Designing a nanobody against a DUF2508 family protein

The surface the binder covers is a mostly helical face of a DUF2508 family protein, where acidic side chains mix with aromatic and aliphatic ones. The binder is a nanobody, with three variable loops (CDR1, CDR2 and CDR3) on a conserved framework. All structures and binding outcomes here come from computer prediction, with nothing measured.

Target sequence, possibly one domain of the protein: MKILLEKLEKLERAEELANRAEADYISEPENEEFEKIFDRAYQNEFAAYDDLAKYIVQITSGEIDEKAARKLIHTKRNELKSLLQA

Starting nanobody: QVQLVESGGGLVQAGGSLRLSCTASGRSLGIYSMAWFRQAPGKEREFLATVRLEDGNTYYMDSVKGRFTISRDKGKNTVYLQMDSLKPEDTAVYYCTALLLGGGPKIYWGQGTQVTVSS

This is the structural model for those sequences.
């Protein structure tokens, strides 16, 4: 499942960027540039998360719904990653 | 409104360990993340680490990476900072923060807890 691994890696990169943008923003909350960067990073992370969840629904033919897919990504990510790399 | 209470500060010898905790209280809390900062006398506030409450995702500054561990108890709206291999330069007031995103970003700060590391 190369596509699933690619989407998971995209989400992980978006999370890292959002975390760094968050750190900048909370260190200097009056900085409008940092707030904009964090806002964008947060939205990009959400989009990547949503994209991965929808893909899981698609490849399981709906046996896992979006709510369950989000829970799987959230709670079982390392297990999911291990299965994909095997 | 969100109120934050830090605890666990104190005096410790170099090489020692401390565990800080911070609990957020308030009705209908929608906390996105909690973080730790510190401020030594005469220095600017320094961001240390943050953790997302929903999934436990963490981020550390290089200065504390490997020595400090941030964690959370989602059910209690509580964040912890485990500080190991403490050095005199870690002496500071440590502050907890909570970031909420509903209605735009908003940051709440605790009162701080003193950590003193003696040589």
């Amino acid at each position: 499942m190369k596509i699933l691994l690619e989407k998971l890696e995209k989400l992980e990169r978006a999370e890292e960027l959002a975390n760094r943008a968050e750190a900048d923003y909370i260190s200097e909350p009056e900085n409008e540039e940092f707030e904009k960067i964090f806002d964008r990073a947060y939205q990009n992370e959400f989009a990547a998360y949503d994209d991965l969840a929808k893909y899981i629904v698609q490849i399981t033919s709906g046996e896992i719904d979006e709510k369950a897919a989000r829970k799987l990504i959230h709670t079982k990510r390392n297990e999911l990653k291990s299965l994909l790399q095997a | 409104q969100v109120q934050l209470v830090e605890s666990g500060g104190g005096l410790v010898q170099a090489g020692g360990s401390l565990r800080l905790s911070c609990t957020a209280s308030g009705r209908s809390l929608g906390i996105y993340s909690m973080a730790w900062f510190r401020q030594a006398p005469g220095k600017e506030r320094e961001f240390l680490a943050t953790v997302r409450l929903e999934d436990g995702n963490t981020y550390y500054m290089d200065s504390v990476k490997g020595r400090f561990t941030i964690s959370r108890d989602k059910g209690k709206n509580t964040v912890y900072l485990q500080m190991d291999s403490l050095k005199p330069e870690d002496t500071a007031v440590y502050y907890c923060t909570a970031l909420l995103l509903g209605g735009g970003p908003k940051i709440y700060w605790g009162q701080g807890t003193q950590v003193t590391v003696s040589s």

Residues are numbered sequentially along each chain, without an antibody numbering scheme. Replacements are always in the binder. Each mutant is compared with the parent sequence, the best design so far. At first this is the starting nanobody, which cannot be placed reliably on the target, so its contacts are unknown.

Problem: What does S33Y do, putting a large aromatic ring in place of a small CDR1 serine?

Solution: Computed binding goes down. The mutant's position is also uncertain, so no contacts explain the result.

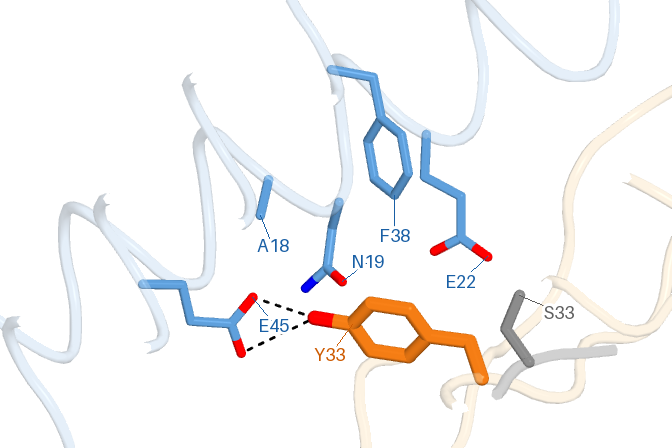
S33Y near target A18, N19, E22, F38 and E45, with the old side chain gray, the new one orange and target residues blue. Only one of the repeated predictions is pictured each time, with dashes for its possible hydrogen bonds; only those that persist from model to model count as bonds in the text.

Problem: Does it matter which positive side chain CDR2 carries, as tested by R52K?

Solution: Predicted affinity is about the same. K52 forms a salt bridge with target E45, which suits its charge, but the parent sequence keeps arginine.

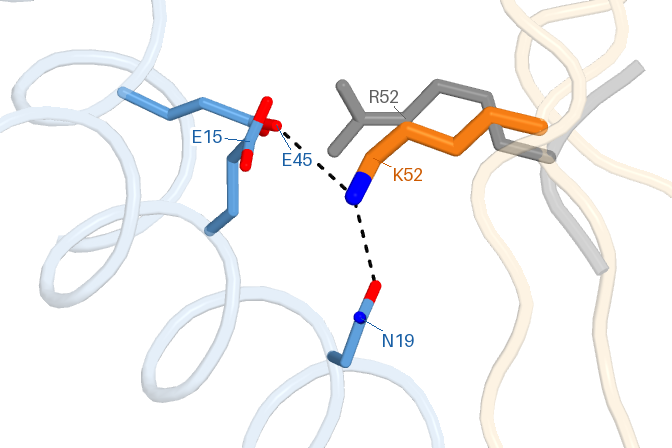
R52K with target E15, N19 and E45.

Problem: What happens when S33Y is paired with I107M, a more flexible hydrophobic residue in CDR3?

Solution: The pair brings a predicted loss, and the binding mode stays unresolved. S33Y was already unfavorable alone, so methionine's part is unclear.

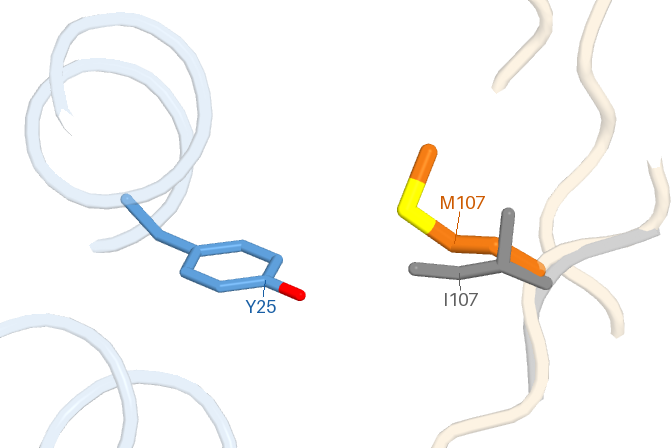
I107M near target Y25, with the old binder laid onto the new pose.

Problem: How does S33H fare alongside N57A, which removes an amide from CDR2?

Solution: Computed binding drops, again without a dependable model. Every mutant with a ring at position 33 has fared worse, hinting at limited room, though N57A may contribute here.

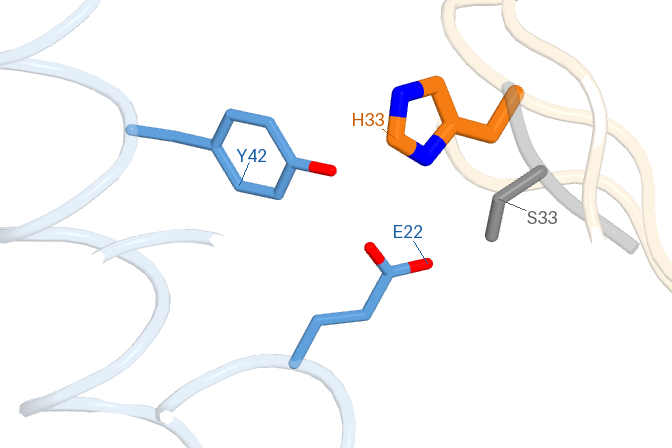
S33H with target E22 and Y42.

Problem: What follows from R52Y, which trades a positive charge for an aromatic ring?

Solution: It is predicted to be damaging and yields no trustworthy contacts. Since lysine was tolerated, this position probably prefers a positive charge.

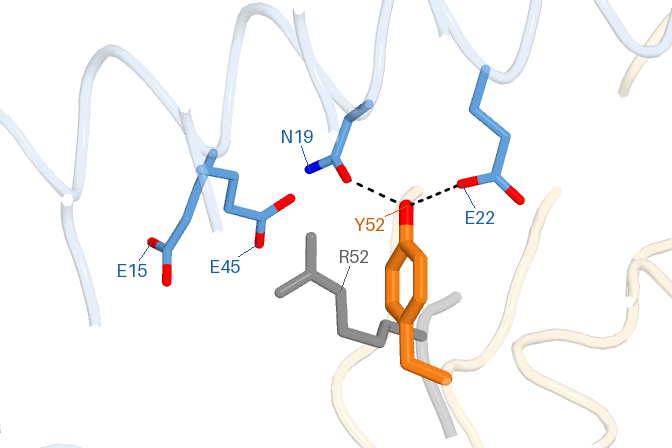
R52Y with target E15, N19, E22 and E45.

Problem: What does P105K do, exchanging a rigid CDR3 proline for a long, positive side chain?

Solution: Predicted affinity rises, and this mutant becomes the parent sequence. The nanobody now has a defined position, with K105 lying against target Y25, E35 and F38 and forming salt bridges to E35 and D39. A polar tip probably suits this acidic patch, and losing proline may also free the loop.

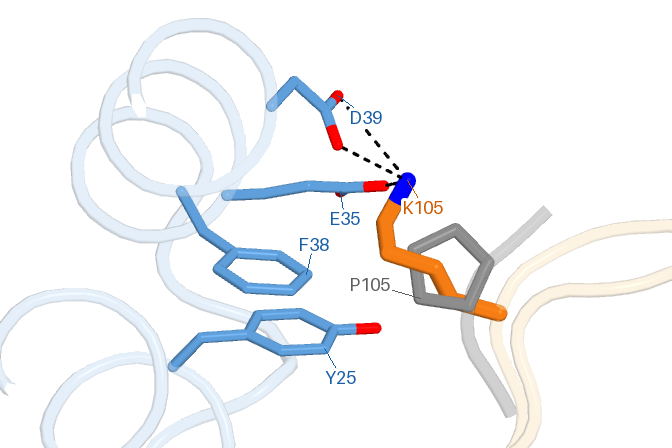
P105K with target Y25, E35, F38 and D39.

Problem: T97, at the base of CDR3, rests against target I26. What is the effect of T97R?

Solution: There is a large predicted loss, and the nanobody no longer docks convincingly. Arginine may be hard to accommodate in this particular parent.

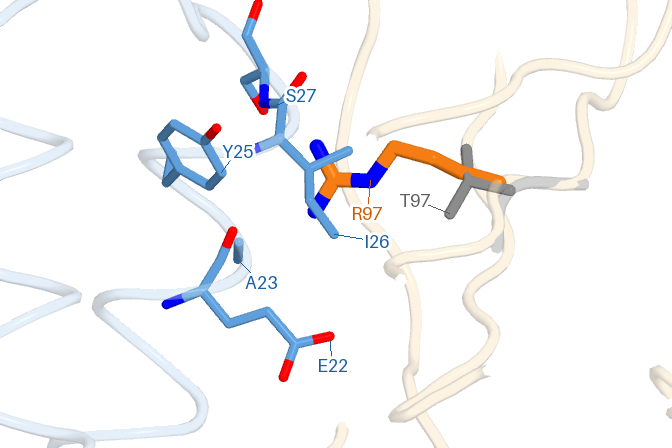
T97R with target E22, A23, Y25, I26 and S27, the mutant laid onto the earlier design's pose.

Problem: Y59 in CDR2 lies against target E16, N19 and R20. How does Y59E compare?

Solution: Computed binding goes down. E59 still touches N19 and R20 and makes a salt bridge with R20, while binder E54 picks up target H74. The E16 contact is gone, and the ion pair apparently cannot replace the ring's broad surface.

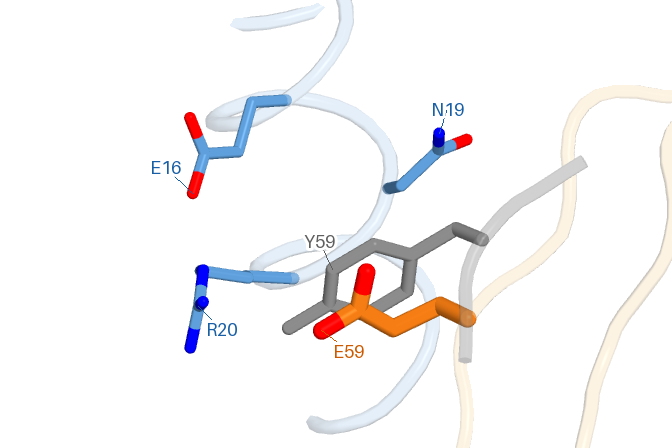
Y59E with target E16, N19 and R20.

Problem: Binder Y32 touches target Y42, and binder L99 touches target E22, I26 and F38. What do Y32F and L99A do together?

Solution: Predicted affinity falls sharply, leaving no reliable arrangement. Shortening L99 plausibly opens a gap in hydrophobic packing, but the missing Y32 hydroxyl could also matter.

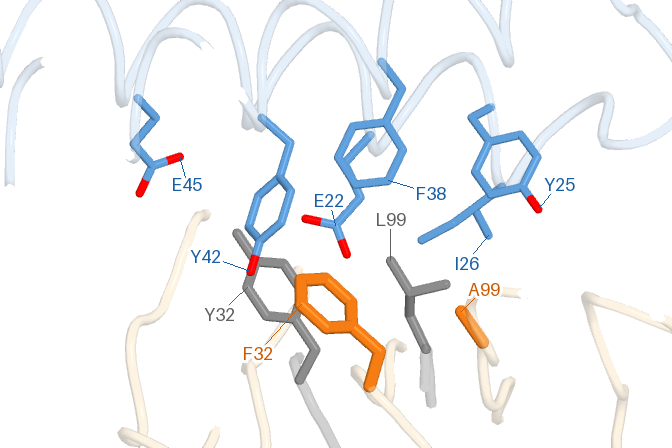
Y32F and L99A with target E22, Y25, I26, F38, Y42 and E45.

Problem: Beside L99 and its contacts, binder L101 sits against target F38 and Y42. What comes of L99R with L101Y?

Solution: The combination is predicted to be severely damaging, and the complex becomes uncertain. Charge and extra bulk may fit poorly on this hydrophobic patch, though neither replacement can be blamed individually.

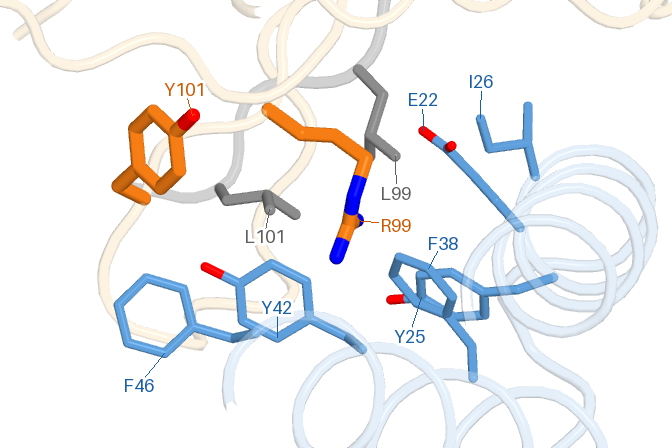
L99R and L101Y with target E22, Y25, I26, F38, Y42 and F46.

Problem: I107 in CDR3 contacts target Y25, I26 and P29. What does its isomer do in I107L?

Solution: The result is a predicted gain, and I107L joins the parent sequence. L107 itself touches only I26, but binder Y32, F47 and Y59 gain contacts with target E22, I26 and A23, respectively. Moving the side chain's branch point may let the whole nanobody seat better.

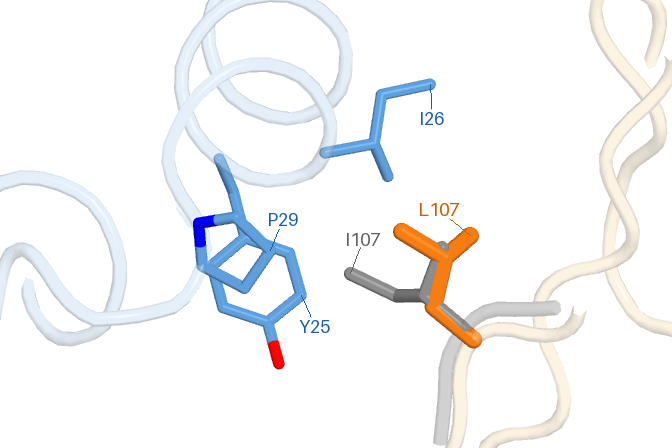
I107L with target Y25, I26 and P29.

Problem: Y59 now covers target N19, R20 and A23. How does Y59E fare in this parent?

Solution: Computed binding goes down steeply, and the mutant has no credible placement. Both tests suggest that the ring's packing is worth more here than a negative charge.

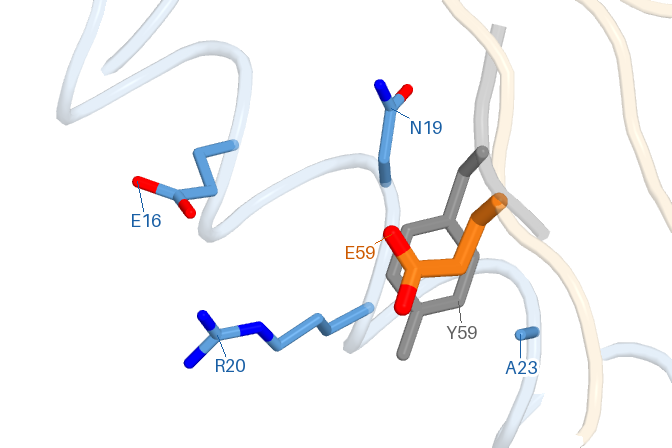
Y59E with target E16, N19, R20 and A23.

Problem: Y32 spans target E22 and Y42. What happens with the aliphatic replacement Y32L?

Solution: Predicted affinity falls. L32 keeps only Y42, binder R52 and N57 lose hydrogen bonds to target N19, and binder L99 leaves target I26. The longer tyrosine probably helps hold the neighboring loops in position.

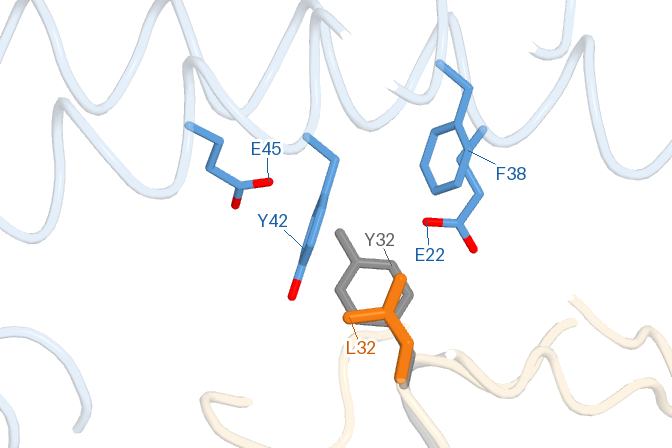
Y32L with target E22, F38, Y42 and E45.

Problem: With L107 present, T97 only grazes target I26. What does T97R do now?

Solution: It is predicted to be tolerated, with no clear change, and the parent sequence stands. R97 hydrogen-bonds to the backbone of I26, and binder L107 gains target Y25 and P29. The earlier T97R mutant differed only in having I107, so room for arginine seems to depend on that residue.

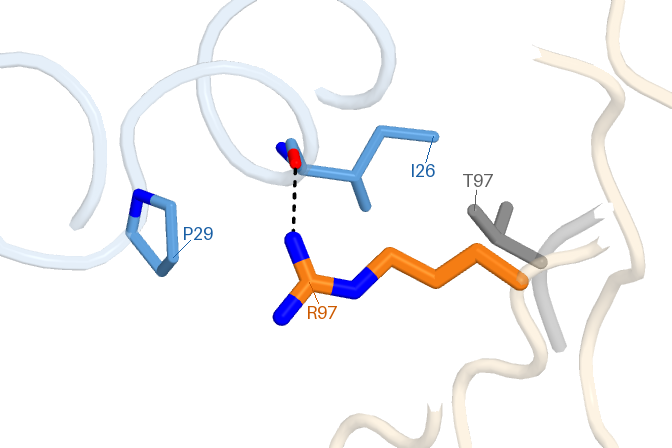
T97R with target I26 and P29.

Problem: Binder A35 makes only slight contact with target I26. What is the effect of A35D?

Solution: This is a predicted loss. D35 presses against I26 but sits near the negative target E22, which loses its hydrogen bond with binder T50. Charge repulsion is the likely cause.

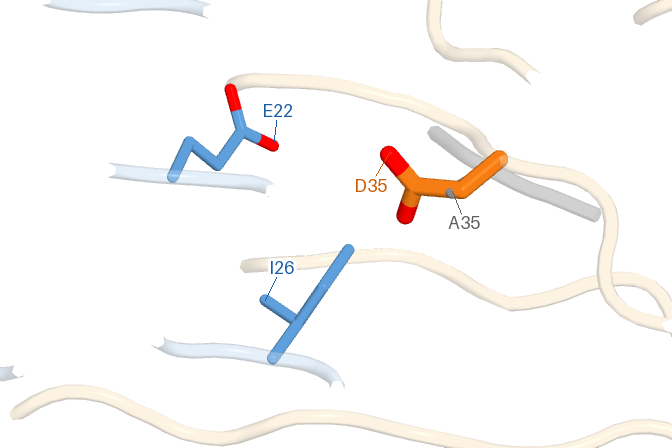
A35D with target E22 and I26.

Problem: D55 in CDR2 touches target H74 and lies near the like-charged E15, while T97 still grazes I26. What do D55I and T97R do together?

Solution: The pair is predicted to be advantageous, and both enter the parent sequence. I55 rests against E15, and R97 bonds to the I26 backbone. Binder T50 gains packing with target E22, binder E54 hydrogen-bonds to H74, and binder T58 makes a backbone hydrogen bond with target N19. Meanwhile, R52 and N57 lose their bonds to N19, and L99 leaves E22. Because T97R alone was neutral, relief of repulsion by D55I probably drives the gain, although it is never tested alone.

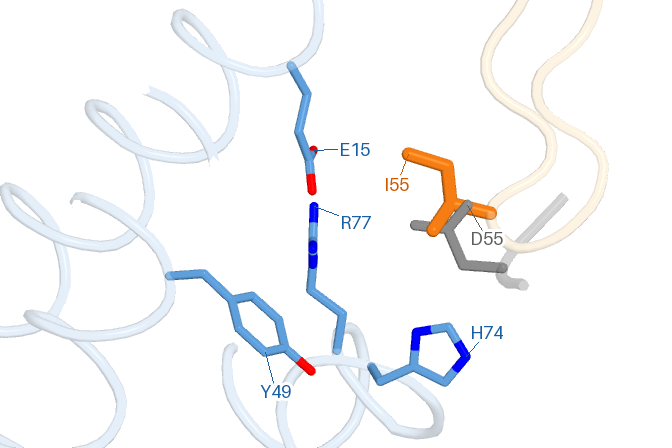
D55I with target E15, Y49, H74 and R77.

Problem: K105 lies along target Y25, E35 and F38, with salt bridges to E35 and D39. How does K105H compare?

Solution: Computed binding holds about level, and lysine stays. H105 touches Y25 and hydrogen-bonds to D39, while binder N57 bonds to target E15 and L99 regains E22. The salt bridges therefore seem replaceable by other contacts.

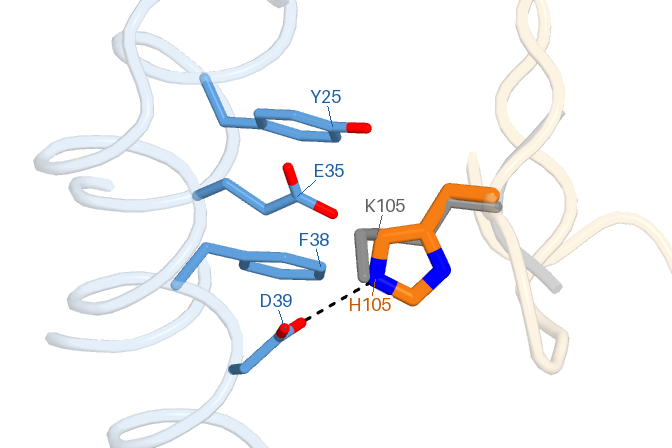
K105H with target Y25, E35, F38 and D39.

The best design overall carries D55I, T97R, P105K and I107L. Its computed binding is far above that of the start, and its modelled interface is moderately confident.

Final sequence: QVQLVESGGGLVQAGGSLRLSCTASGRSLGIYSMAWFRQAPGKEREFLATVRLEIGNTYYMDSVKGRFTISRDKGKNTVYLQMDSLKPEDTAVYYCRALLLGGGKKLYWGQGTQVTVSS

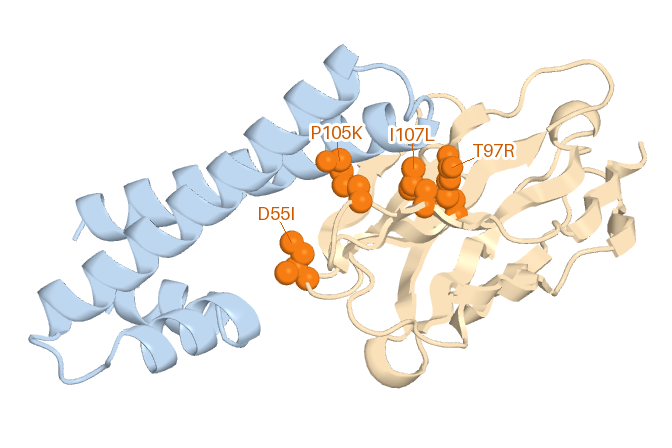
The final complex, with the target pale blue, the binder pale orange and side chains that differ from the start as orange spheres.

The predictions favor hydrophobic coverage of target Y25, I26, F38 and Y42. Binder leucines 99, 101 and 107 provide it, helped by framework F37 and F47 against I26. Tyrosine is favored at binder position 32, reaching E22, F38 and Y42, and at 59, covering N19, R20 and A23.

Around this core, the models favor positive or hydrogen-bonding partners for the target's acids: arginine or lysine at binder position 52 for E45, lysine or histidine at 105 for D39, and the small hydroxyl residues S33 and T50 for E22. An uncharged residue at 55 appears to suit E15, and arginine at 97 is accepted only in designs with L107.

The predictions disfavor acidic residues at binder positions 35 and 59, and probably 55, as well as rings at 33 or 52 and leucine at 32. Both mutants that replace L99 show large predicted losses, though each carries a second replacement.